The target is the HopJ type III effector protein from Sphingobacterium.

Target sequence: MKESELRTLLQAEVFQFSDVLDLVEREYTYIPTAFKNGAIENGKDENQGSARVLFLGYLHGLSKEDTLRLFGEYYVSVLNSPSGTDHQNIRQFIRYGWSAVSFEGDVLLEK

Starting nanobody, numbered sequentially like the target: QVQLVESGGGLVQAGGSLRLSCAASGRLSRRAMMGWFRQAPGKEREFVAVVFLRTGNTDYAHSVKGRFTISRDNAKNTVYLQMNSLKPEDTAVYYCAVDQLPGGPIGFRYWGQGTQVTVSS

Predicted structure:
Amino acid sequence: MKESELRTLLQAEVFQFSDVLDLVEREYTYIPTAFKNGAIENGKDENQGSARVLFLGYLHGLSKEDTLRLFGEYYVSVLNSPSGTDHQNIRQFIRYGWSAVSFEGDVLLEK
Amino acid sequence: QVQLVESGGGLVQAGGSLRLSCAASGRLSRRAMMGWFRQAPGKEREFVAVVFLRTGNTDYAHSVKGRFTISRDNAKNTVYLQMNSLKPEDTAVYYCAVDQLPGGPIGFRYWGQGTQVTVSS
């Protein structure tokens, strides 16, 4: 079941963003989809790694923190550079959480 | 189709408490997210709190964190908003809303009629 694989990944001490995308590729059909996150409006050709992570967290009702952990090394990078301007989708989700996230459609369909 | 009915609004003194209820009827996804929004006169509707029905995970607007608590009773298809330490700035119409994923419409598309909360000084 997809939830158990995701739970296993989140229980791991360390994993990379590519591990999350590999899980998504194995278990879901990905559809490029526009989405909003905080102050950022992302087109369907923009920031689609964030679309997949945020939708995966949304689909499984994950906490803000567990969803952030799915960004792997990029979340750690943001934490180590709090005044930085990179990874704006991560920074926006830290600030506004689930309240400011919406998708124009299903980013992921279960296989 | 989901219908939402809010209750529990009213007039309260600053520093007081109120508990809002939102009863959902119709078909609710097990993965639904239910939330509270509010709108003061002349202002845009703003997020207050949300809970994922399956997991119980919550999120809050900064302005209410520590004062408001959202909770759920899945057996009754009902969510609650416990509002403590109320301030005049909390005066608004409070709306319940539902976002049903997966397999349903994306985004908060089902809304209640709203219930008025007025906090006097």

Nothing here has been assayed: all structures and effects on binding are a model's predictions.

## Mutant 1: R31E, T55V

The prediction for R31E with T55V is that binding is sharply down. The model cannot place this mutant reliably. In the baseline, CDR1 residue R31 forms a salt bridge with target E110, and CDR2 residue T55 hydrogen bonds to the backbone of target G61. Glutamate could repel E110 and valine lacks a hydroxyl, so either replacement may be responsible.

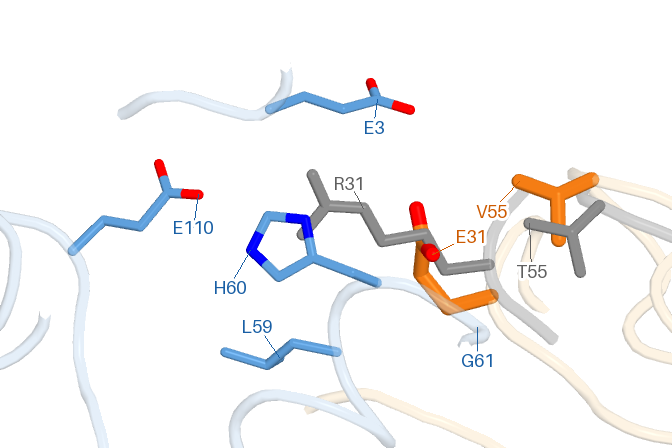
T55V and R31E are shown near target G61 and E110, with old side chains gray, new ones orange and target residues blue. Here and below, any dashes link polar atoms that lie close in one sampled model; the discussion ignores those that don't recur across predictions.

## Mutant 2: R54K, D59R, L101Q

Introducing R54K, D59R and L101Q is expected to lower binding greatly. No dependable complex emerges. In CDR2, lysine preserves the charge that R54 offers target E3, but arginine reverses that of D59, which hydrogen bonds to the target's W98 backbone. In CDR3, glutamine puts a polar group where L101 rests against target Y58.

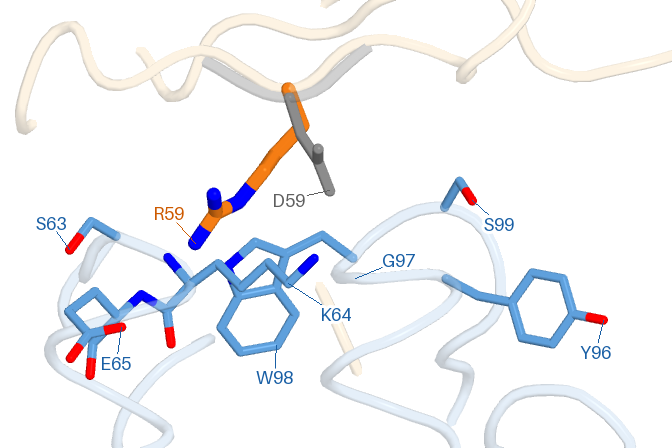
D59R, overlaid on the baseline pose, is shown near target K64 and W98.

## Mutant 3: D59L

Under D59L, the modelled interface becomes far weaker. This replacement alone leaves the binder's placement uncertain. Leucine is roughly the size of aspartate but cannot hydrogen bond to the target's W98 backbone, which suggests that polarity matters here.

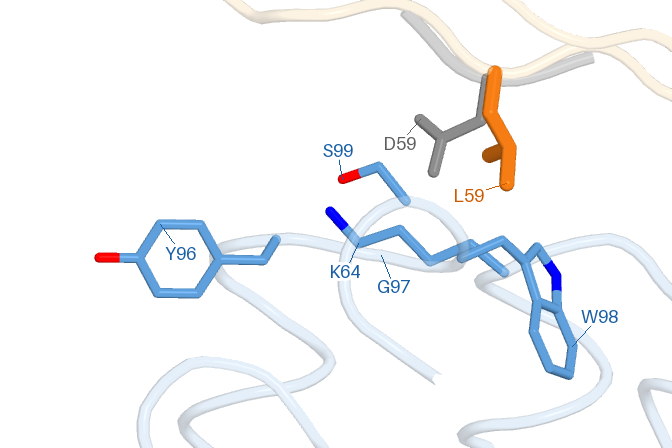
D59L, overlaid on the baseline pose, is shown near target G97, W98 and S99.

## Mutant 4: R54N, D59F, L101Y

As a result of R54N, D59F and L101Y, predicted affinity decreases steeply. Again there is no trustworthy structure. Asparagine removes the charge facing target E3, and tyrosine adds bulk beside target Y58. Phenylalanine, like leucine, cannot bond to the target's W98 backbone and might be enough to explain the loss.

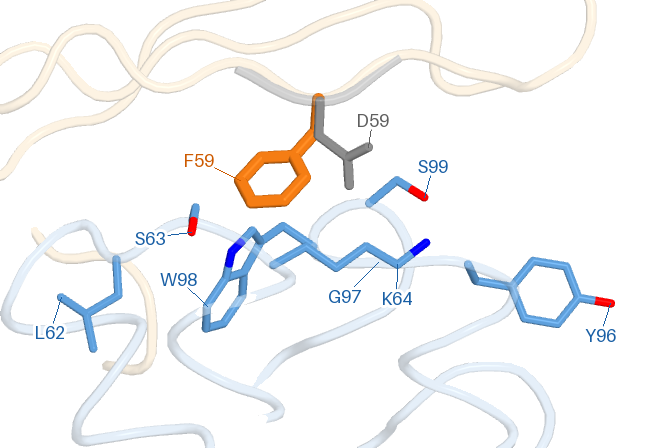
D59F, overlaid on the baseline pose, is shown near target K64, Y96 and W98.

## Mutant 5: G103Y

The call for G103Y is that predicted binding is up. Neither residue makes lasting target contact from this CDR3 position. Nearby, however, binder D99 gains a hydrogen bond from its backbone to target Y58, and binder L101 reaches target F55. Replacing a flexible glycine may help by reshaping the loop. This mutant becomes the baseline.

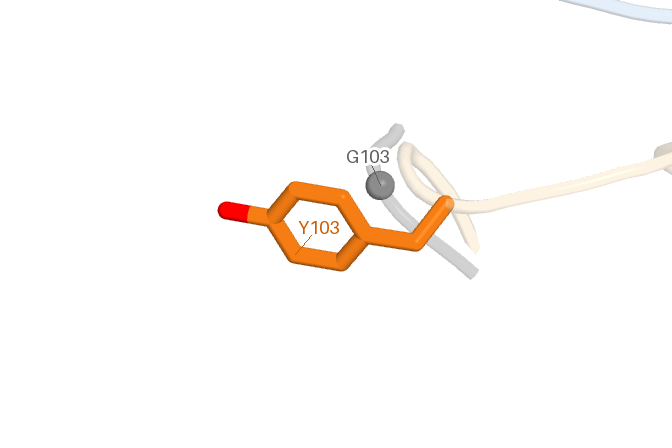
G103Y is shown with the old binder overlaid on the new pose and no target residue close enough to draw.

## Mutant 6: R31Y, F52G, L101V

Introducing R31Y, F52G and L101V is predicted to lower binding severely. The binding mode is unresolved. Tyrosine cannot keep the salt bridge to target E110, glycine deletes the CDR2 ring lying against target Y58, G61 and W98, and valine shortens the side chain meeting target F55 and Y58. Their separate costs are unknown.

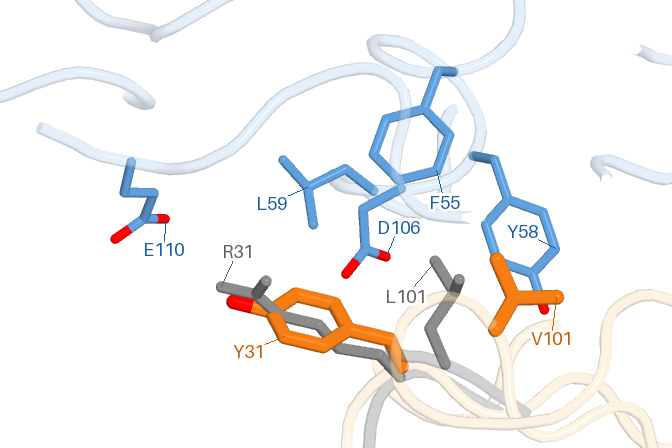
L101V and R31Y, overlaid on the baseline pose, are shown near target F55, Y58 and E110.

## Mutant 7: R31N, M33I, I106F

Under R31N, M33I and I106F, the computed interface becomes much weaker. Binder N31 gives up the salt bridge and only grazes target Y58 and L59, while I33 in CDR1 keeps target Y58 but loses W98. In CDR3, I106 contacts target F55, Y58 and F103 and bonds to the F103 backbone. Phenylalanine keeps none of this, perhaps because it does not fit. The binder's D99 backbone also releases target Y58.

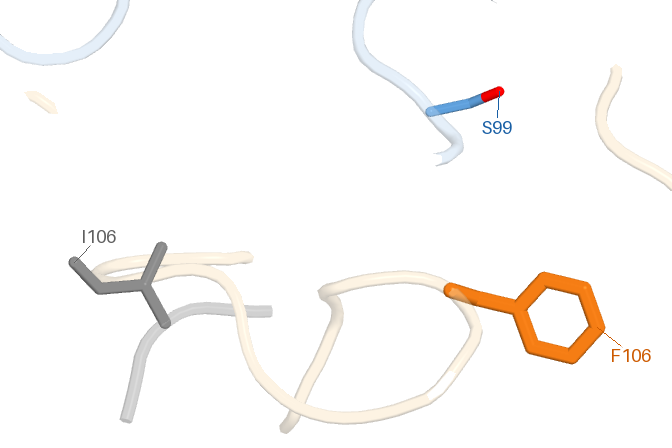
I106F is shown near target S99, with the old binder overlaid on the new pose.

## Mutant 8: T58A, D99Q, P105L

As a result of T58A, D99Q and P105L, predicted affinity increases greatly. CDR2 position 58 stays clear of the target. In CDR3, Q99 trades aspartate's contacts with target Y58 for a hydrogen bond to the target's V101 backbone. Where proline only brushes target F103 and E104, L105 settles against both and against strand residues F35 and K36. Binder L101 also gains target F103, and binder F108 gains target S99.

Glutamine's reach and leucine's larger nonpolar surface plausibly both help, though neither is tested alone. All three replacements enter the baseline.

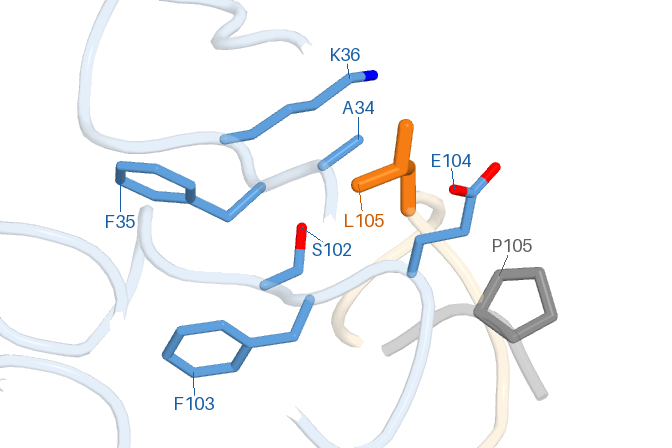
P105L is shown near target F35, K36, F103 and E104, with the old binder overlaid on the new pose.

## Mutant 9: Q100R, G104S, L105H

For Q100R, G104S and L105H, all in CDR3, the forecast is that binding is far down. Binder S104 gains a backbone hydrogen bond with target F103, but R100 loses glutamine's faint contact with target Y58, and binder L101 leaves target F55. Binder H105 holds none of leucine's contacts, hinting that a polar ring suits the patch around target F35 poorly.

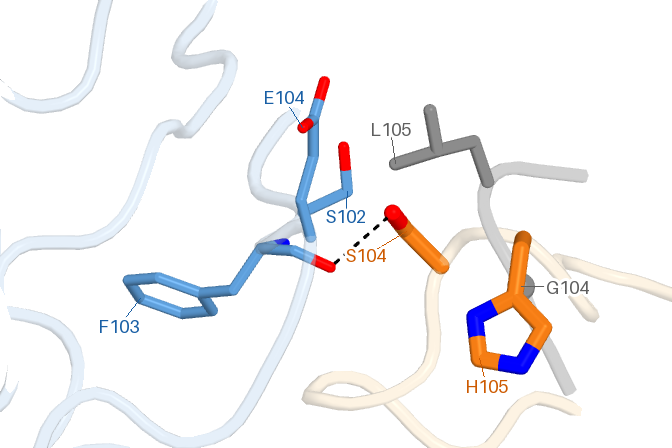
L105H and G104S are shown near target S102, F103 and E104, with the old binder overlaid on the new pose.

## Mutant 10: L101P, G104A

Introducing L101P and G104A is expected to raise binding. Proline surrenders leucine's contacts with target F55, Y58 and F103, but binder Y103 now lies against F55 and Y58. Binder A104 forms a backbone-to-backbone hydrogen bond with target F103, which glycine merely skims, and the binder's Q99 backbone bonds to target Y58. Both replacements restrict backbone freedom and may steady this arrangement of CDR3. Both join the baseline.

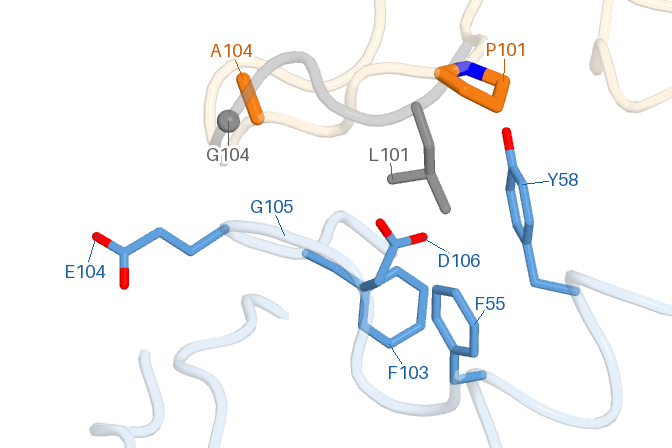
L101P and G104A are shown near target F55, Y58, F103 and E104.

## Mutant 11: R54K, D59N

Under R54K and D59N, the predicted interface becomes neither appreciably stronger nor weaker. Binder K54 keeps the salt bridge to target E3, though not arginine's bond to the target's L59 backbone, and binder F108 leaves target S99. Binder N59 retains the hydrogen bond to the target's W98 backbone. Position 59 therefore seems to need a short polar side chain rather than a negative charge. The baseline is unchanged.

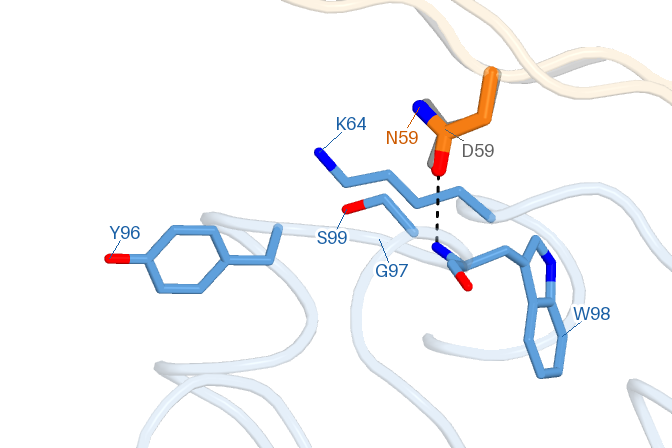
D59N is shown near target G97, W98 and S99.

## Mutant 12: G107N

As a result of G107N, computed affinity decreases. This CDR3 asparagine bonds to the target's S99 backbone and presses against target S102, which glycine hardly reaches. Meanwhile, the backbone hydrogen bond to target Y58 passes from binder Q99 to binder R31. The added contacts do not explain the decline, but losing glycine may strain the loop.

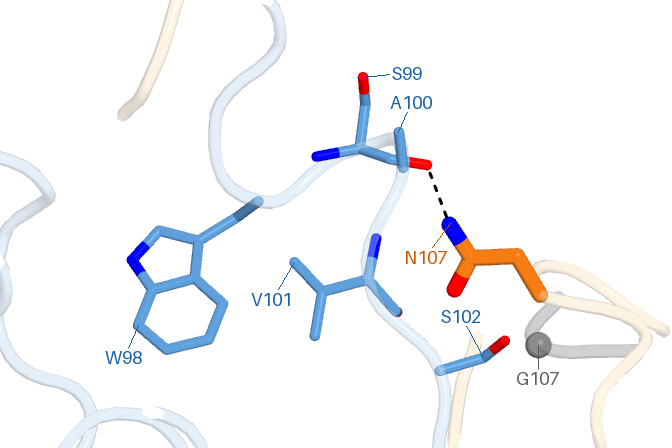
G107N is shown near target S99, V101 and S102.

## Mutant 13: R31N, Y103G, I106V

The prediction for R31N, Y103G and I106V is that binding is heavily down. Binder R31 by now rests against target L59, which N31 only grazes. Binder I106 has no stable contact left to lose, and valine just brushes target S102 and F103.

The likeliest cause is the removal of binder Y103, which spans target F55, Y58, F103, G105 and D106. Although binder P101 reaches target Y58, the Q99 and A104 backbone bonds disappear, and binder L105 leaves target F35.

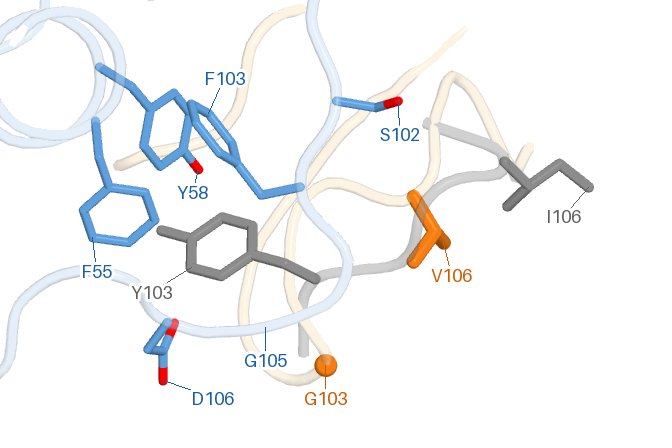
Y103G and I106V are shown near target F55, Y58, S102 and F103.

## Mutant 14: R31K, F52Y

Introducing R31K and F52Y is predicted to lower binding drastically. Conservative as both look, the model finds no convincing complex. Lysine may cover target L59 less well than arginine, or tyrosine's hydroxyl may crowd the site formed by target Y58, G61 and W98.

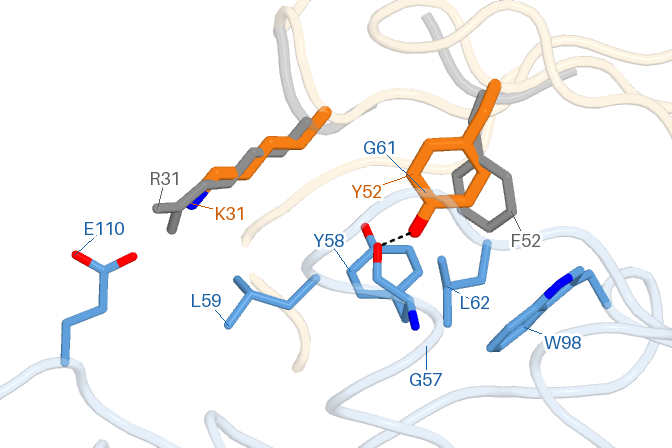
F52Y and R31K are shown near target Y58, L59, G61 and W98.

## Mutant 15: F52Y, Y103E

Under F52Y and Y103E, the modelled interface becomes far weaker. The binder again has no reliable placement. This adds to the suspicion of F52Y without proving it, since glutamate also replaces a well-seated ring with a negative charge near the target's aromatic residues and its acidic D106.

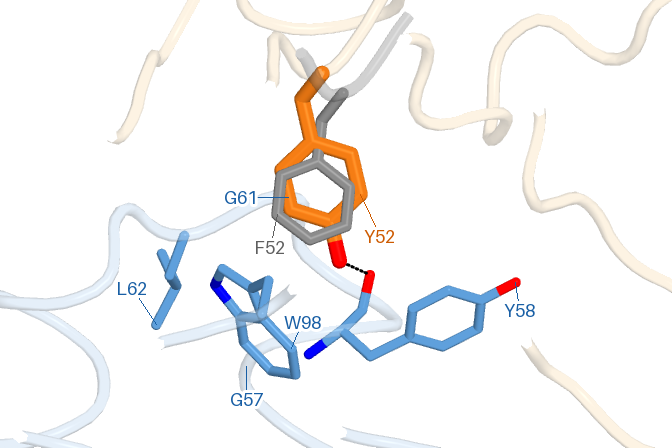
F52Y is shown near target Y58, G61, L62 and W98.

## Mutant 16: A104G

As a result of A104G, predicted affinity decreases. This reversion isolates alanine's contribution. Glycine loses the backbone bond with target F103, while binder Q99 releases target V101, binder Y103 leaves target F103, and binder L105 leaves target F35. Alanine's methyl group probably favors a loop shape that supports these neighbors.

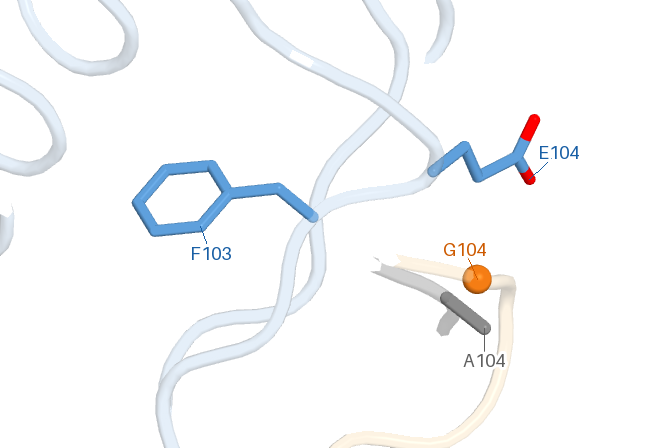
A104G is shown near target F103 and E104.

## Mutant 17: F52H, L105V

The call for F52H with L105V is that predicted binding is sharply down. Binder H52 stays against target G61 and W98 and gains hydrogen bonds to W98 and the L62 backbone, but loses Y58. Binder D59 shifts from target W98 to K64, binder N57 leaves target L62, and binder Y103 leaves target G105.

Binder V105 only skims target S102, forfeiting leucine's side-chain contacts and its backbone bonds to target S102 and F103. The new polar contacts apparently cannot offset these losses.

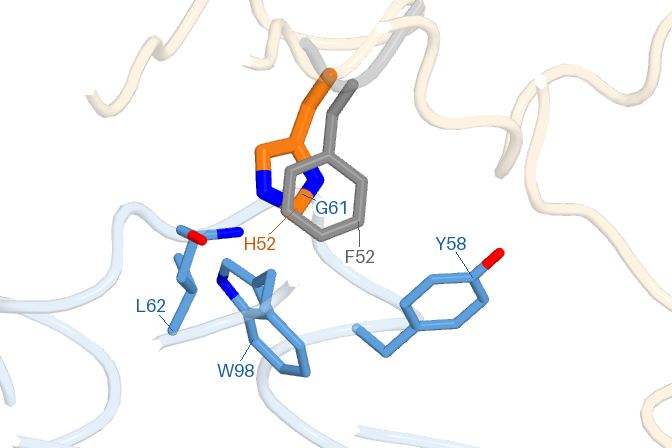
F52H is shown near target Y58, G61, L62 and W98.

## What the predictions favor

The best design is mutant 10, which carries T58A, D99Q, L101P, G103Y, G104A and P105L. Its interface is modelled with confidence, and it is predicted to bind far better than the starting nanobody.

Final sequence: QVQLVESGGGLVQAGGSLRLSCAASGRLSRRAMMGWFRQAPGKEREFVAVVFLRTGNADYAHSVKGRFTISRDNAKNTVYLQMNSLKPEDTAVYYCAVQQPPYALIGFRYWGQGTQVTVSS

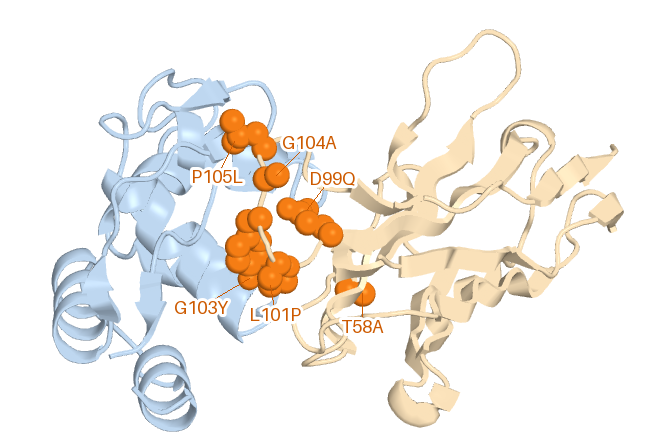
The whole final complex is shown with the target pale blue, the binder pale orange and side chains that differ from the start as orange spheres.

In CDR3, the predictions favor an aromatic residue at 103 against target F55, Y58 and F103, followed by alanine and leucine, whose backbones bond to the target's F103 strand. Leucine at 105 also covers target F35 and K36, while glutamine at 99 links target Y58 and V101.

In CDR2, they favor phenylalanine at 52 among target Y58, G61 and W98, a positive charge at 54 for target E3, and aspartate or asparagine at 59 for the target's W98 backbone. Binder T55 and N57 supply hydrogen bonds to the target's G61 backbone. Binder R31 and M33 cover target L59 and Y58 respectively, and binder F47 and F108 meet target S99.

The clearest replacements to avoid are leucine at binder position 59, glycine at 104 and asparagine at 107. Replacing binder R31, F52, Y103 or L105 also looks unfavorable, although that evidence comes only from combined mutants.